User: The target is a putative transcriptional regulatory protein from Mycolicibacterium.

Target sequence: MGPTKSAVVDRLAGNVLRLARLERGMTQRELADVAGVAQSTIARIESGARQPSLPLLARVLAAIDLEMRICLVALRRTRRCARRD

Starting antibody Fv, with heavy (H:) and light (L:) chains each numbered sequentially: VH: QVQLQESGPGLVKPSETLSLTCTVSGGSISRGIYSWIRQPPGKGLEWIGYIRVGEEAEYNPSLKSRVTISVDTAKNQFSLNLNSVTAADTAVYYCARELHISRGRRRVVIGMGVWGQGTPVTVSS VL: DIVMTQSPLSLPVTPGEPASMSCRSSQSLYLPGFGQRLDWYLQKPGQSPQLLIYLASNRASGVSDRFSGSGSGTNFTLKISRVEAEDVGVYYCMQSLQFPYTFGPGTKVDIK

Predicted starting complex, target first:
Amino acid sequence: MGPTKSAVVDRLAGNVLRLARLERGMTQRELADVAGVAQSTIARIESGARQPSLPLLARVLAAIDLEMRICLVALRRTRRCARRD
Amino acid sequence: QVQLQESGPGLVKPSETLSLTCTVSGGSISRGIYSWIRQPPGKGLEWIGYIRVGEEAEYNPSLKSRVTISVDTAKNQFSLNLNSVTAADTAVYYCARELHISRGRRRVVIGMGVWGQGTPVTVSS
Amino acid sequence: DIVMTQSPLSLPVTPGEPASMSCRSSQSLYLPGFGQRLDWYLQKPGQSPQLLIYLASNRASGVSDRFSGSGSGTNFTLKISRVEAEDVGVYYCMQSLQFPYTFGPGTKVDIK
């Protein structure tokens, strides 16, 4: 597997956030309220109009009881990250 | 059991606005994610956009400048307005609802499992 | 936008025989924790599309076990173990990973 393409990474945070929120049955406003951010911040992240910082994304995901874990892998190899669901 | 029914005029003149309504029965519109999809004659399916009550709609970028999707919760309906239509907008228009299943506390979204019957729209002088 | 392609575009089939069709995406549809964001729809002649398979491999409620989906990443397959006359129609794949949702061009299944 080669390196992840930039276009995929550009939409990753928004795609994860949208699906995680929908799986909790939450509106963007409900998530924003729990996370302590503006609703427009959630909407822009999900649409891809804004790239969130790692701290912002982690805070928003924590508001829906999710923990972000990050692994680094060598190029040209894929290594599974440990997951907690 | 949720059911969807499209309604609206079948003939629209060029440059005018196409207005369609989808009526939801057998369930509350507040609990779903609703899409509009269209299919030009003899062609494939194109997703127009979706809406959820309490949120701004999301639109296909190819149509975003001309399209509005809105909800009327009192009537249990959602609507499509497409401005400045041309012959290229001739299609059958469908509304659809995404389904979900529960896996513990999580709701797994499983695709558009409920569709209206479709309403043909012709854009012609 | 994620581009979806399907092959073959036309698939003549004989009742009682198996059939297979493919769907390919321009980027991986896998999202860790959320599965393969690929669904299959069948549109029978004169009807609305109906959900057949969700998340690559799960049959929707009421769908015959003659249908099975498989695949991951960018390559997906729909199989019919024994074709029946009622299976005629156009089979569309759709990605639900990101907006805009996009459909493949369809595989038209016809008898003979």

Advisor: Every structure and binding verdict here is a prediction from a modeled interface, not a measurement.

User: Evaluate the effect of L:F99L on the binder's affinity for the target.

Advisor: Predicted affinity increases. In CDR-L3, L:Phe99 rests against target Arg18 and hydrogen-bonds through its backbone to target Arg11. Leucine does the same, so the contacts don't explain the gain, though they suggest that an aromatic ring is unnecessary here. This candidate becomes the current lead.

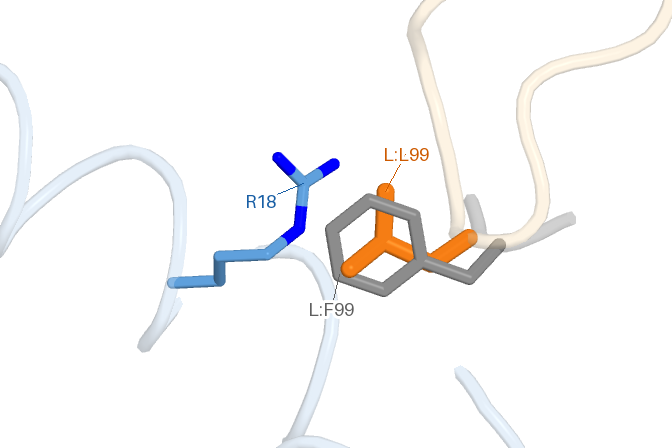
L:F99L beside target Arg18, with the old side chain in gray, the new one in orange and the target in blue. Dashes in these pictures mark polar contacts in a single prediction; a bond that most other predictions lack is treated as absent in the text.

User: Is H:R103I a neutral change as far as binding goes?

Advisor: No, it's predicted to be detrimental. Neither arginine nor isoleucine keeps steady contact with the target from this CDR-H3 position. Trading a charge for a branched hydrophobic group might affect the loop indirectly, but the contacts offer no explanation. The change is dropped.

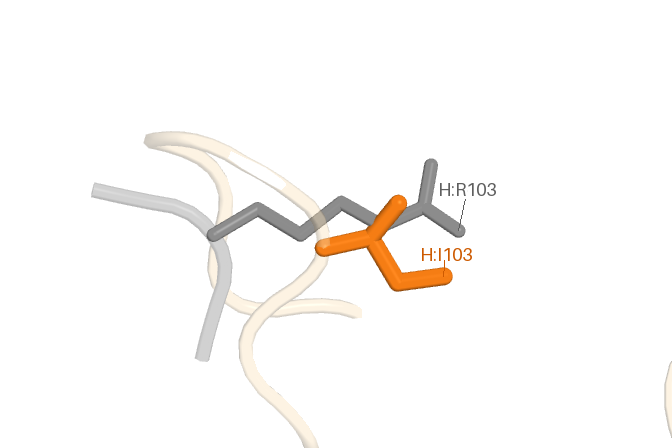
H:R103I, with the old binder laid onto the new pose and no target residue near enough to draw.

User: Is H:R107T with L:L31F something I'd regret ordering, binding-wise?

Advisor: Probably; predicted binding gets worse. In CDR-H3, H:Arg107 lies against target Glu23, and their backbones share a hydrogen bond. Threonine keeps that bond but trades the packing for a hydrogen bond to the same residue's backbone. In CDR-L1, L:Leu31 touches target Val16, and the larger phenylalanine also reaches target Leu12. The loss can't be assigned to either change alone, and neither is kept.

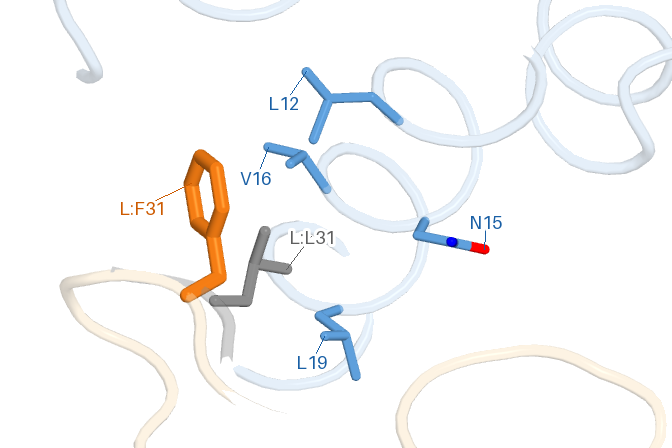
L:L31F with target Leu12, Asn15, Val16 and Leu19.

User: Evaluate the effect of H:E58R on affinity.

Advisor: Modeled affinity decreases. H:Glu58 in CDR-H2 sits near the like charge of target Glu46, and arginine turns that pairing into a salt bridge. That looks favorable, so the contacts don't account for the result. One possibility is that the bridge fails to repay the cost of stripping water from a long, charged side chain and holding it still. The current lead stands.

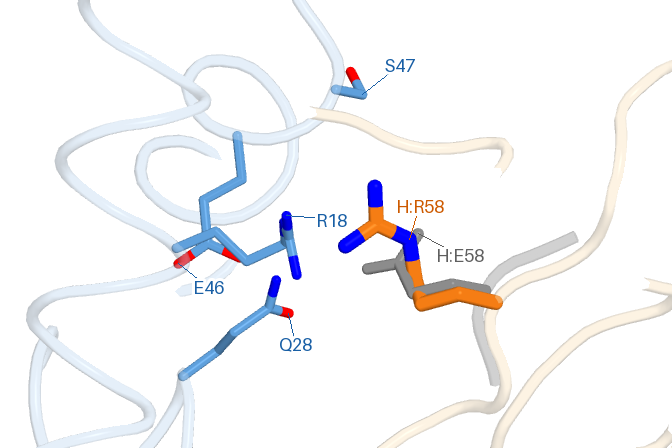
H:E58R with target Arg18, Gln28, Glu46 and Ser47.

User: Are L:S96T and L:Y101I together neutral for binding?

Advisor: Yes, they're predicted to be about neutral. In CDR-L3, L:Ser96 makes a backbone hydrogen bond to target Arg18, whereas threonine only grazes target Arg18 and Leu19. L:Tyr101 brushes target Arg18 in the current lead, and isoleucine has no lasting contact. Either these interactions matter little or the changes offset each other. Neither is carried forward.

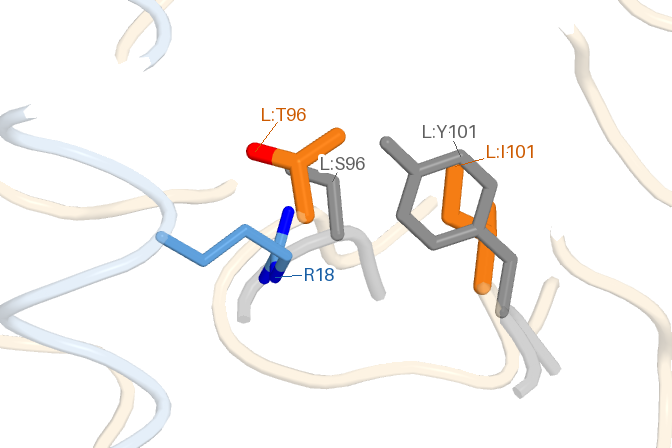
L:S96T and L:Y101I beside target Arg18.

User: Would I regret ordering L:R37N?

Advisor: Probably; predicted binding gets much worse. L:Arg37 in CDR-L1 leans on target Leu19, but the asparagine candidate can't be placed reliably on the target, so its contacts are unknown. Arginine's long hydrocarbon stem may offer the leucine a surface that a short, polar side chain can't. The current lead keeps L:Arg37.

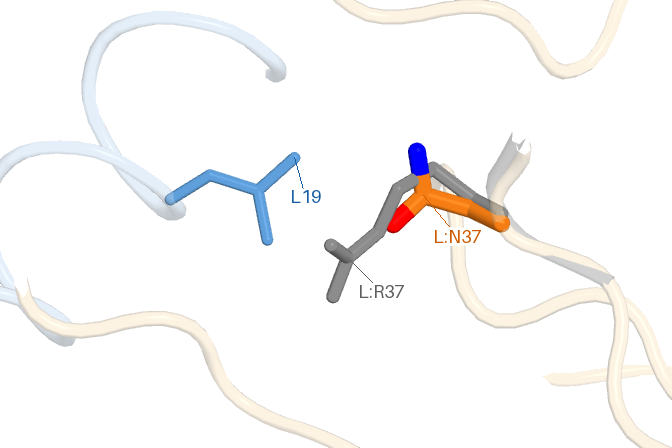
L:R37N near target Leu19, with the variant laid onto the earlier design's pose.

User: What does H:Y50F do to affinity?

Advisor: Affinity is predicted to decrease. H:Tyr50 in CDR-H2 lightly touches target Arg18 and Leu22, and phenylalanine holds neither contact. Nearby, H:Arg52 loses its hydrogen bond to the backbone of target Gly25. Since only a hydroxyl is removed, that group probably helps organize this patch. The tyrosine stays.

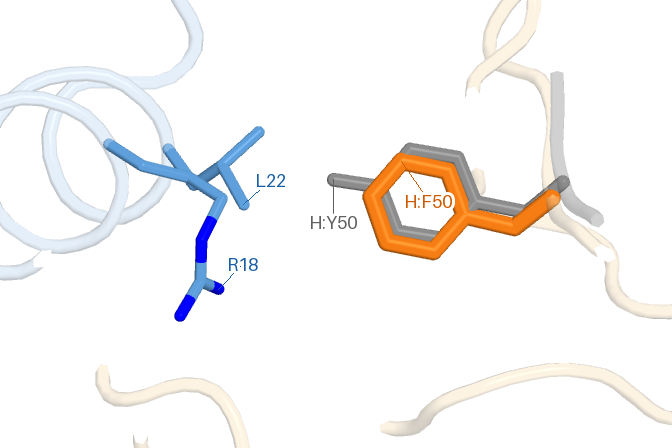
H:Y50F with target Arg18 and Leu22.

User: Is H:R52K plus L:L31R neutral as far as binding goes?

Advisor: No, it's predicted to be strongly detrimental. H:Arg52 in CDR-H2 lies against target Gly25 and Met26 and hydrogen-bonds to their backbone, while L:Leu31 meets target Val16. The candidate has no trustworthy bound arrangement to compare with these. Lysine may fail to reproduce arginine's flat contact surface, or L:Arg31 may bring a charge onto a hydrophobic patch, but the effects can't be separated. Both changes are discarded.

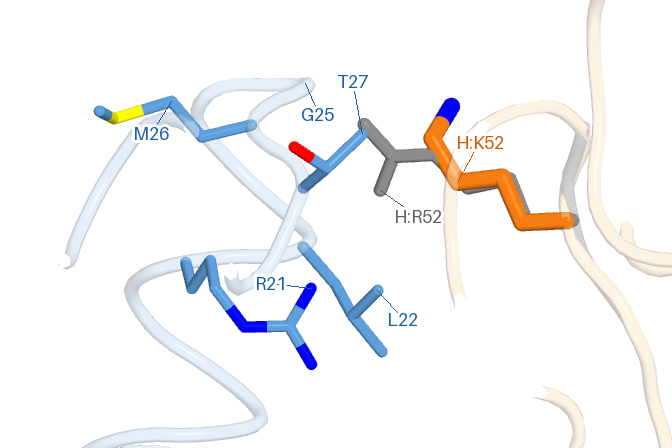
H:R52K laid onto the earlier design's pose, with target Arg21, Leu22, Gly25, Met26 and Thr27.

User: Is H:R52F something I'd regret ordering?

Advisor: No, it improves predicted binding. H:Arg52 bonds to the target backbone but sits close to the positive charge of target Arg21. Phenylalanine gives up those bonds and spreads across target Leu22, Gly25, Met26 and Thr27. A flat, uncharged ring plausibly covers this helix end and loop while relieving the repulsion.

Elsewhere, H:Arg31 gains a salt bridge with target Glu30 and a hydrogen bond to the backbone of target Gly25. L:Leu31 picks up target Leu19, while L:Ser96 loses its backbone bond to target Arg18. This candidate is now the current lead.

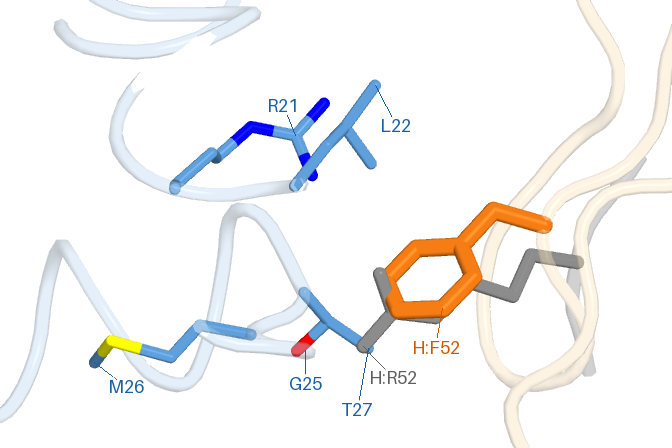
H:R52F with target Arg21, Leu22, Gly25, Met26 and Thr27.

User: Evaluate the effect of H:R105I on affinity.

Advisor: There is no discernible effect on predicted affinity. H:Arg105 in CDR-H3 has no persistent target contact, and isoleucine only skims target Glu23. The position seems peripheral, and the current lead is unchanged.

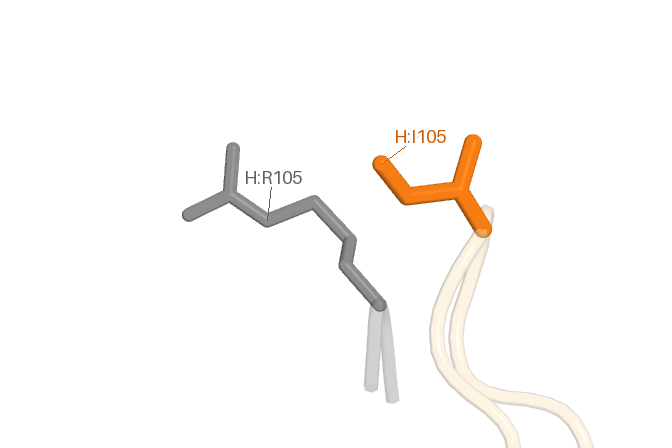
H:R105I, with the old binder laid onto the new pose and no target residue within drawing range.

User: Is combining H:I33T and L:R37Y neutral for binding?

Advisor: No, modeled binding falls sharply. H:Ile33 in CDR-H1 nestles against target Leu22, a contact that the smaller, more polar threonine loses. L:Tyr37 still meets target Leu19, as the arginine does. However, L:Leu31 loses target Asn15 and Leu19, and L:Phe34 loses target Val16, although L:Gln98 gains packing against target Asn15. Poorer hydrophobic coverage of the helix is a plausible cause, but neither change is isolated. Both are dropped.

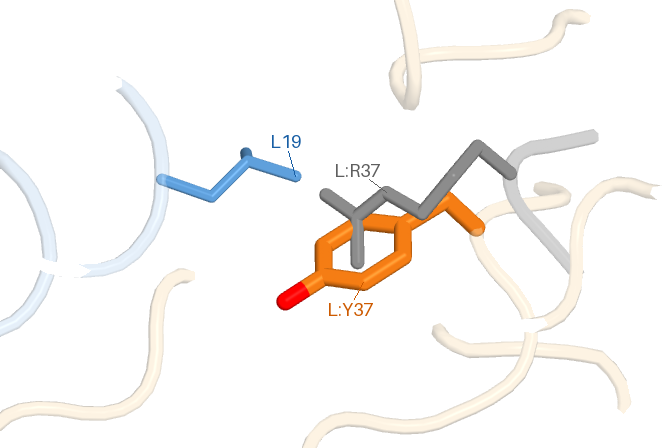
L:R37Y beside target Leu19.

User: Would I regret ordering H:E55D together with H:H100V?

Advisor: No, binding is expected to improve. In CDR-H2, H:Asp55 retains the glutamate's salt bridge with target Arg21, its contact with target Thr27 and its hydrogen bond to the backbone of target Gln28, giving up only the packing against that glutamine. In CDR-H3, H:His100 has no stable contact, while valine just reaches target Glu23. H:Val109 also gains packing against target Leu22.

The shorter acid may hold the same bonds with less flexibility, or CDR-H3 may settle better, so the credit belongs to the pair. Both join the current lead.

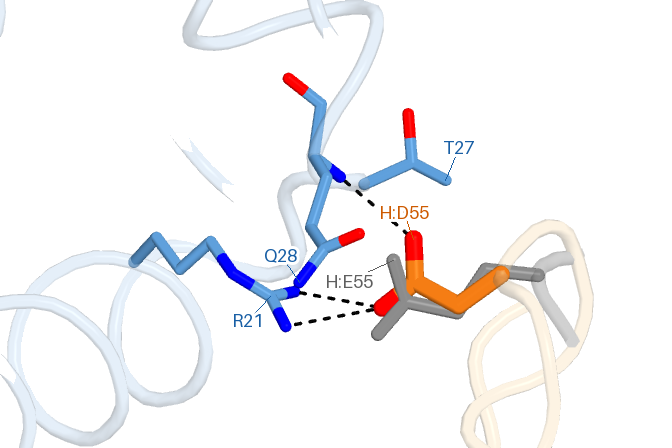
H:E55D with target Arg21, Thr27 and Gln28.

User: How does H:R103I affect affinity in this background?

Advisor: Computed affinity shows no discernible change. Again, neither side chain steadily engages the target. The same change is unfavorable in the earlier background, so its effect may depend on the surrounding sequence, though the contacts don't show how. It isn't adopted.

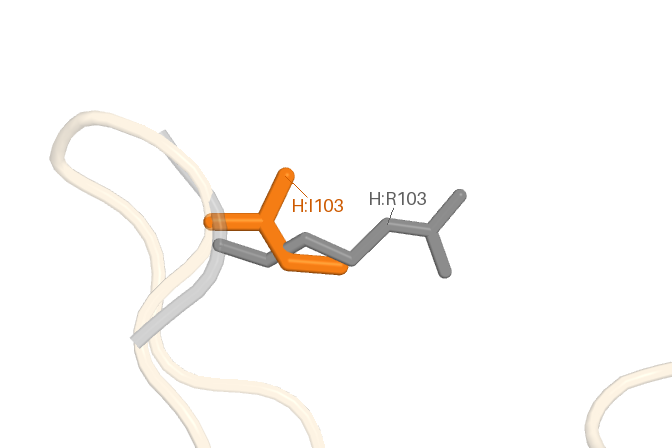
H:R103I, with no target residue close enough to show.

User: Is H:Y34W with L:Y30F a neutral pair of changes?

Advisor: Yes, about neutral in the predictions. These positions, in CDR-H1 and CDR-L1 respectively, make no sustained target contact before or after, and both remain aromatic. H:Glu58 comes near the like charge of target Glu46, with no evident net cost. The current lead stays as it is.

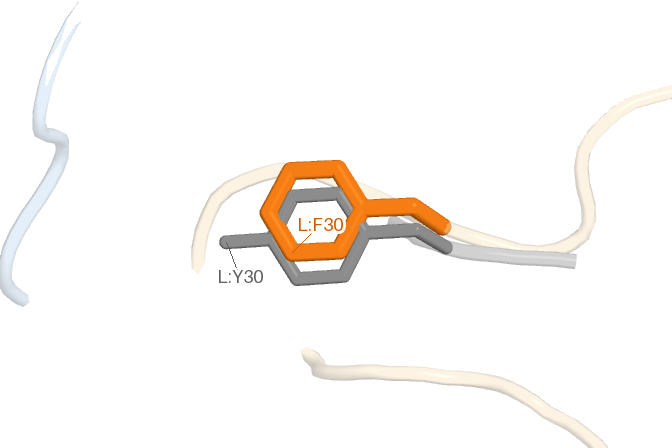
L:Y30F, with no target residue near enough to appear.

User: Binding-wise, would I regret ordering H:V109L?

Advisor: Not really; predicted binding is essentially unchanged. H:Val109 in CDR-H3 sits against target Leu22 and Glu23. Leucine preserves that packing and adds a backbone hydrogen bond to target Glu23, without a clear benefit. Either aliphatic side chain appears to fit, and the valine is retained.

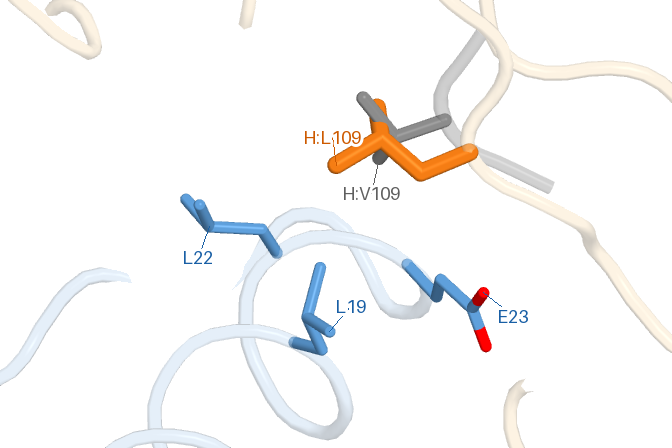
H:V109L with target Leu19, Leu22 and Glu23.

User: Evaluate the effect of H:V53P on affinity.

Advisor: No discernible effect is predicted. Valine and proline both make only glancing contact with target Thr27. CDR-H2 apparently tolerates proline's restricted backbone here but gains nothing from it, so the change isn't kept.

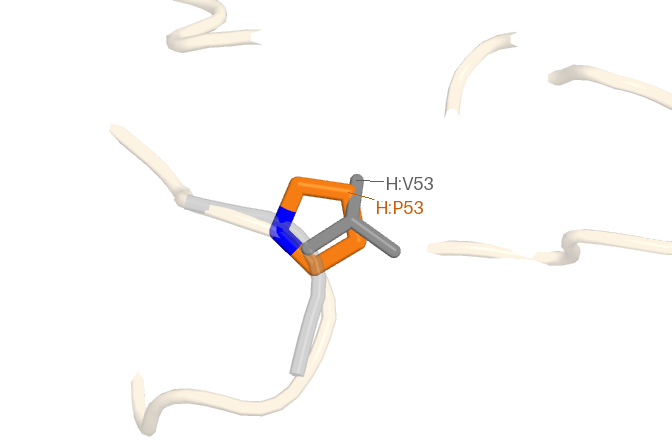
H:V53P, with no target residue close enough to draw.

User: Which design is best overall, and what does this target want from a binder?

Advisor: The best design carries L:F99L, H:R52F, H:E55D and H:H100V. Its predicted binding is far better than the starting design's, and its interface is modeled with confidence.

Final sequence: VH: QVQLQESGPGLVKPSETLSLTCTVSGGSISRGIYSWIRQPPGKGLEWIGYIFVGDEAEYNPSLKSRVTISVDTAKNQFSLNLNSVTAADTAVYYCARELVISRGRRRVVIGMGVWGQGTPVTVSS VL: DIVMTQSPLSLPVTPGEPASMSCRSSQSLYLPGFGQRLDWYLQKPGQSPQLLIYLASNRASGVSDRFSGSGSGTNFTLKISRVEAEDVGVYYCMQSLQLPYTFGPGTKVDIK

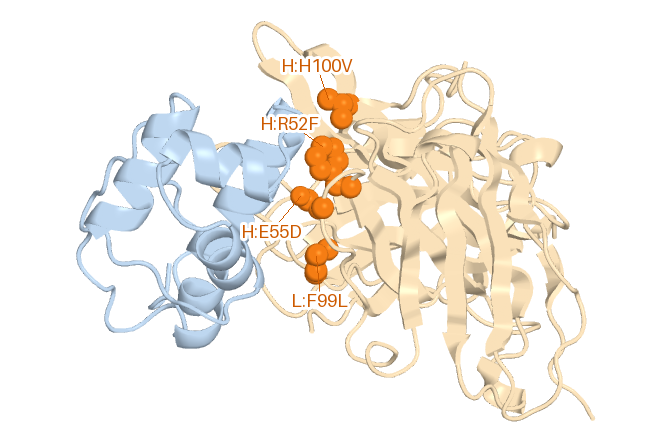
The whole final complex, with the target in pale blue, the binder in pale orange and side chains that differ from the start as orange spheres.

The predictions favor hydrophobic coverage of the target helix bearing Val16, Leu19 and Leu22. L:Leu31, L:Phe34 and probably the stem of L:Arg37 cover the first part of that surface, while H:Ile33 and H:Val109 meet target Leu22. Where the helix gives way to a loop, the uncharged ring of H:Phe52 is preferred to arginine. Against target Arg18, L:Leu99 does better than phenylalanine.

Around that core, the modeled interface has matched polar partners. Salt bridges join H:Asp55 to target Arg21, H:Arg31 to target Glu30 and H:Arg106 to target Glu23. H:Tyr50 and the backbone of L:Leu97 hydrogen-bond to target Arg18, and L:Gln98 to target Asn15. Most of these roles are inferred from the structure alone.

The predictions argue against shortening L:Arg37 to asparagine or removing the hydroxyl of H:Tyr50. They also suggest caution with polar or charged replacements for H:Ile33 and L:Leu31, though that evidence comes from paired changes. Changes confined to positions with little target contact bring no predicted gain, and even a new salt bridge, as with H:E58R, can accompany weaker predicted binding.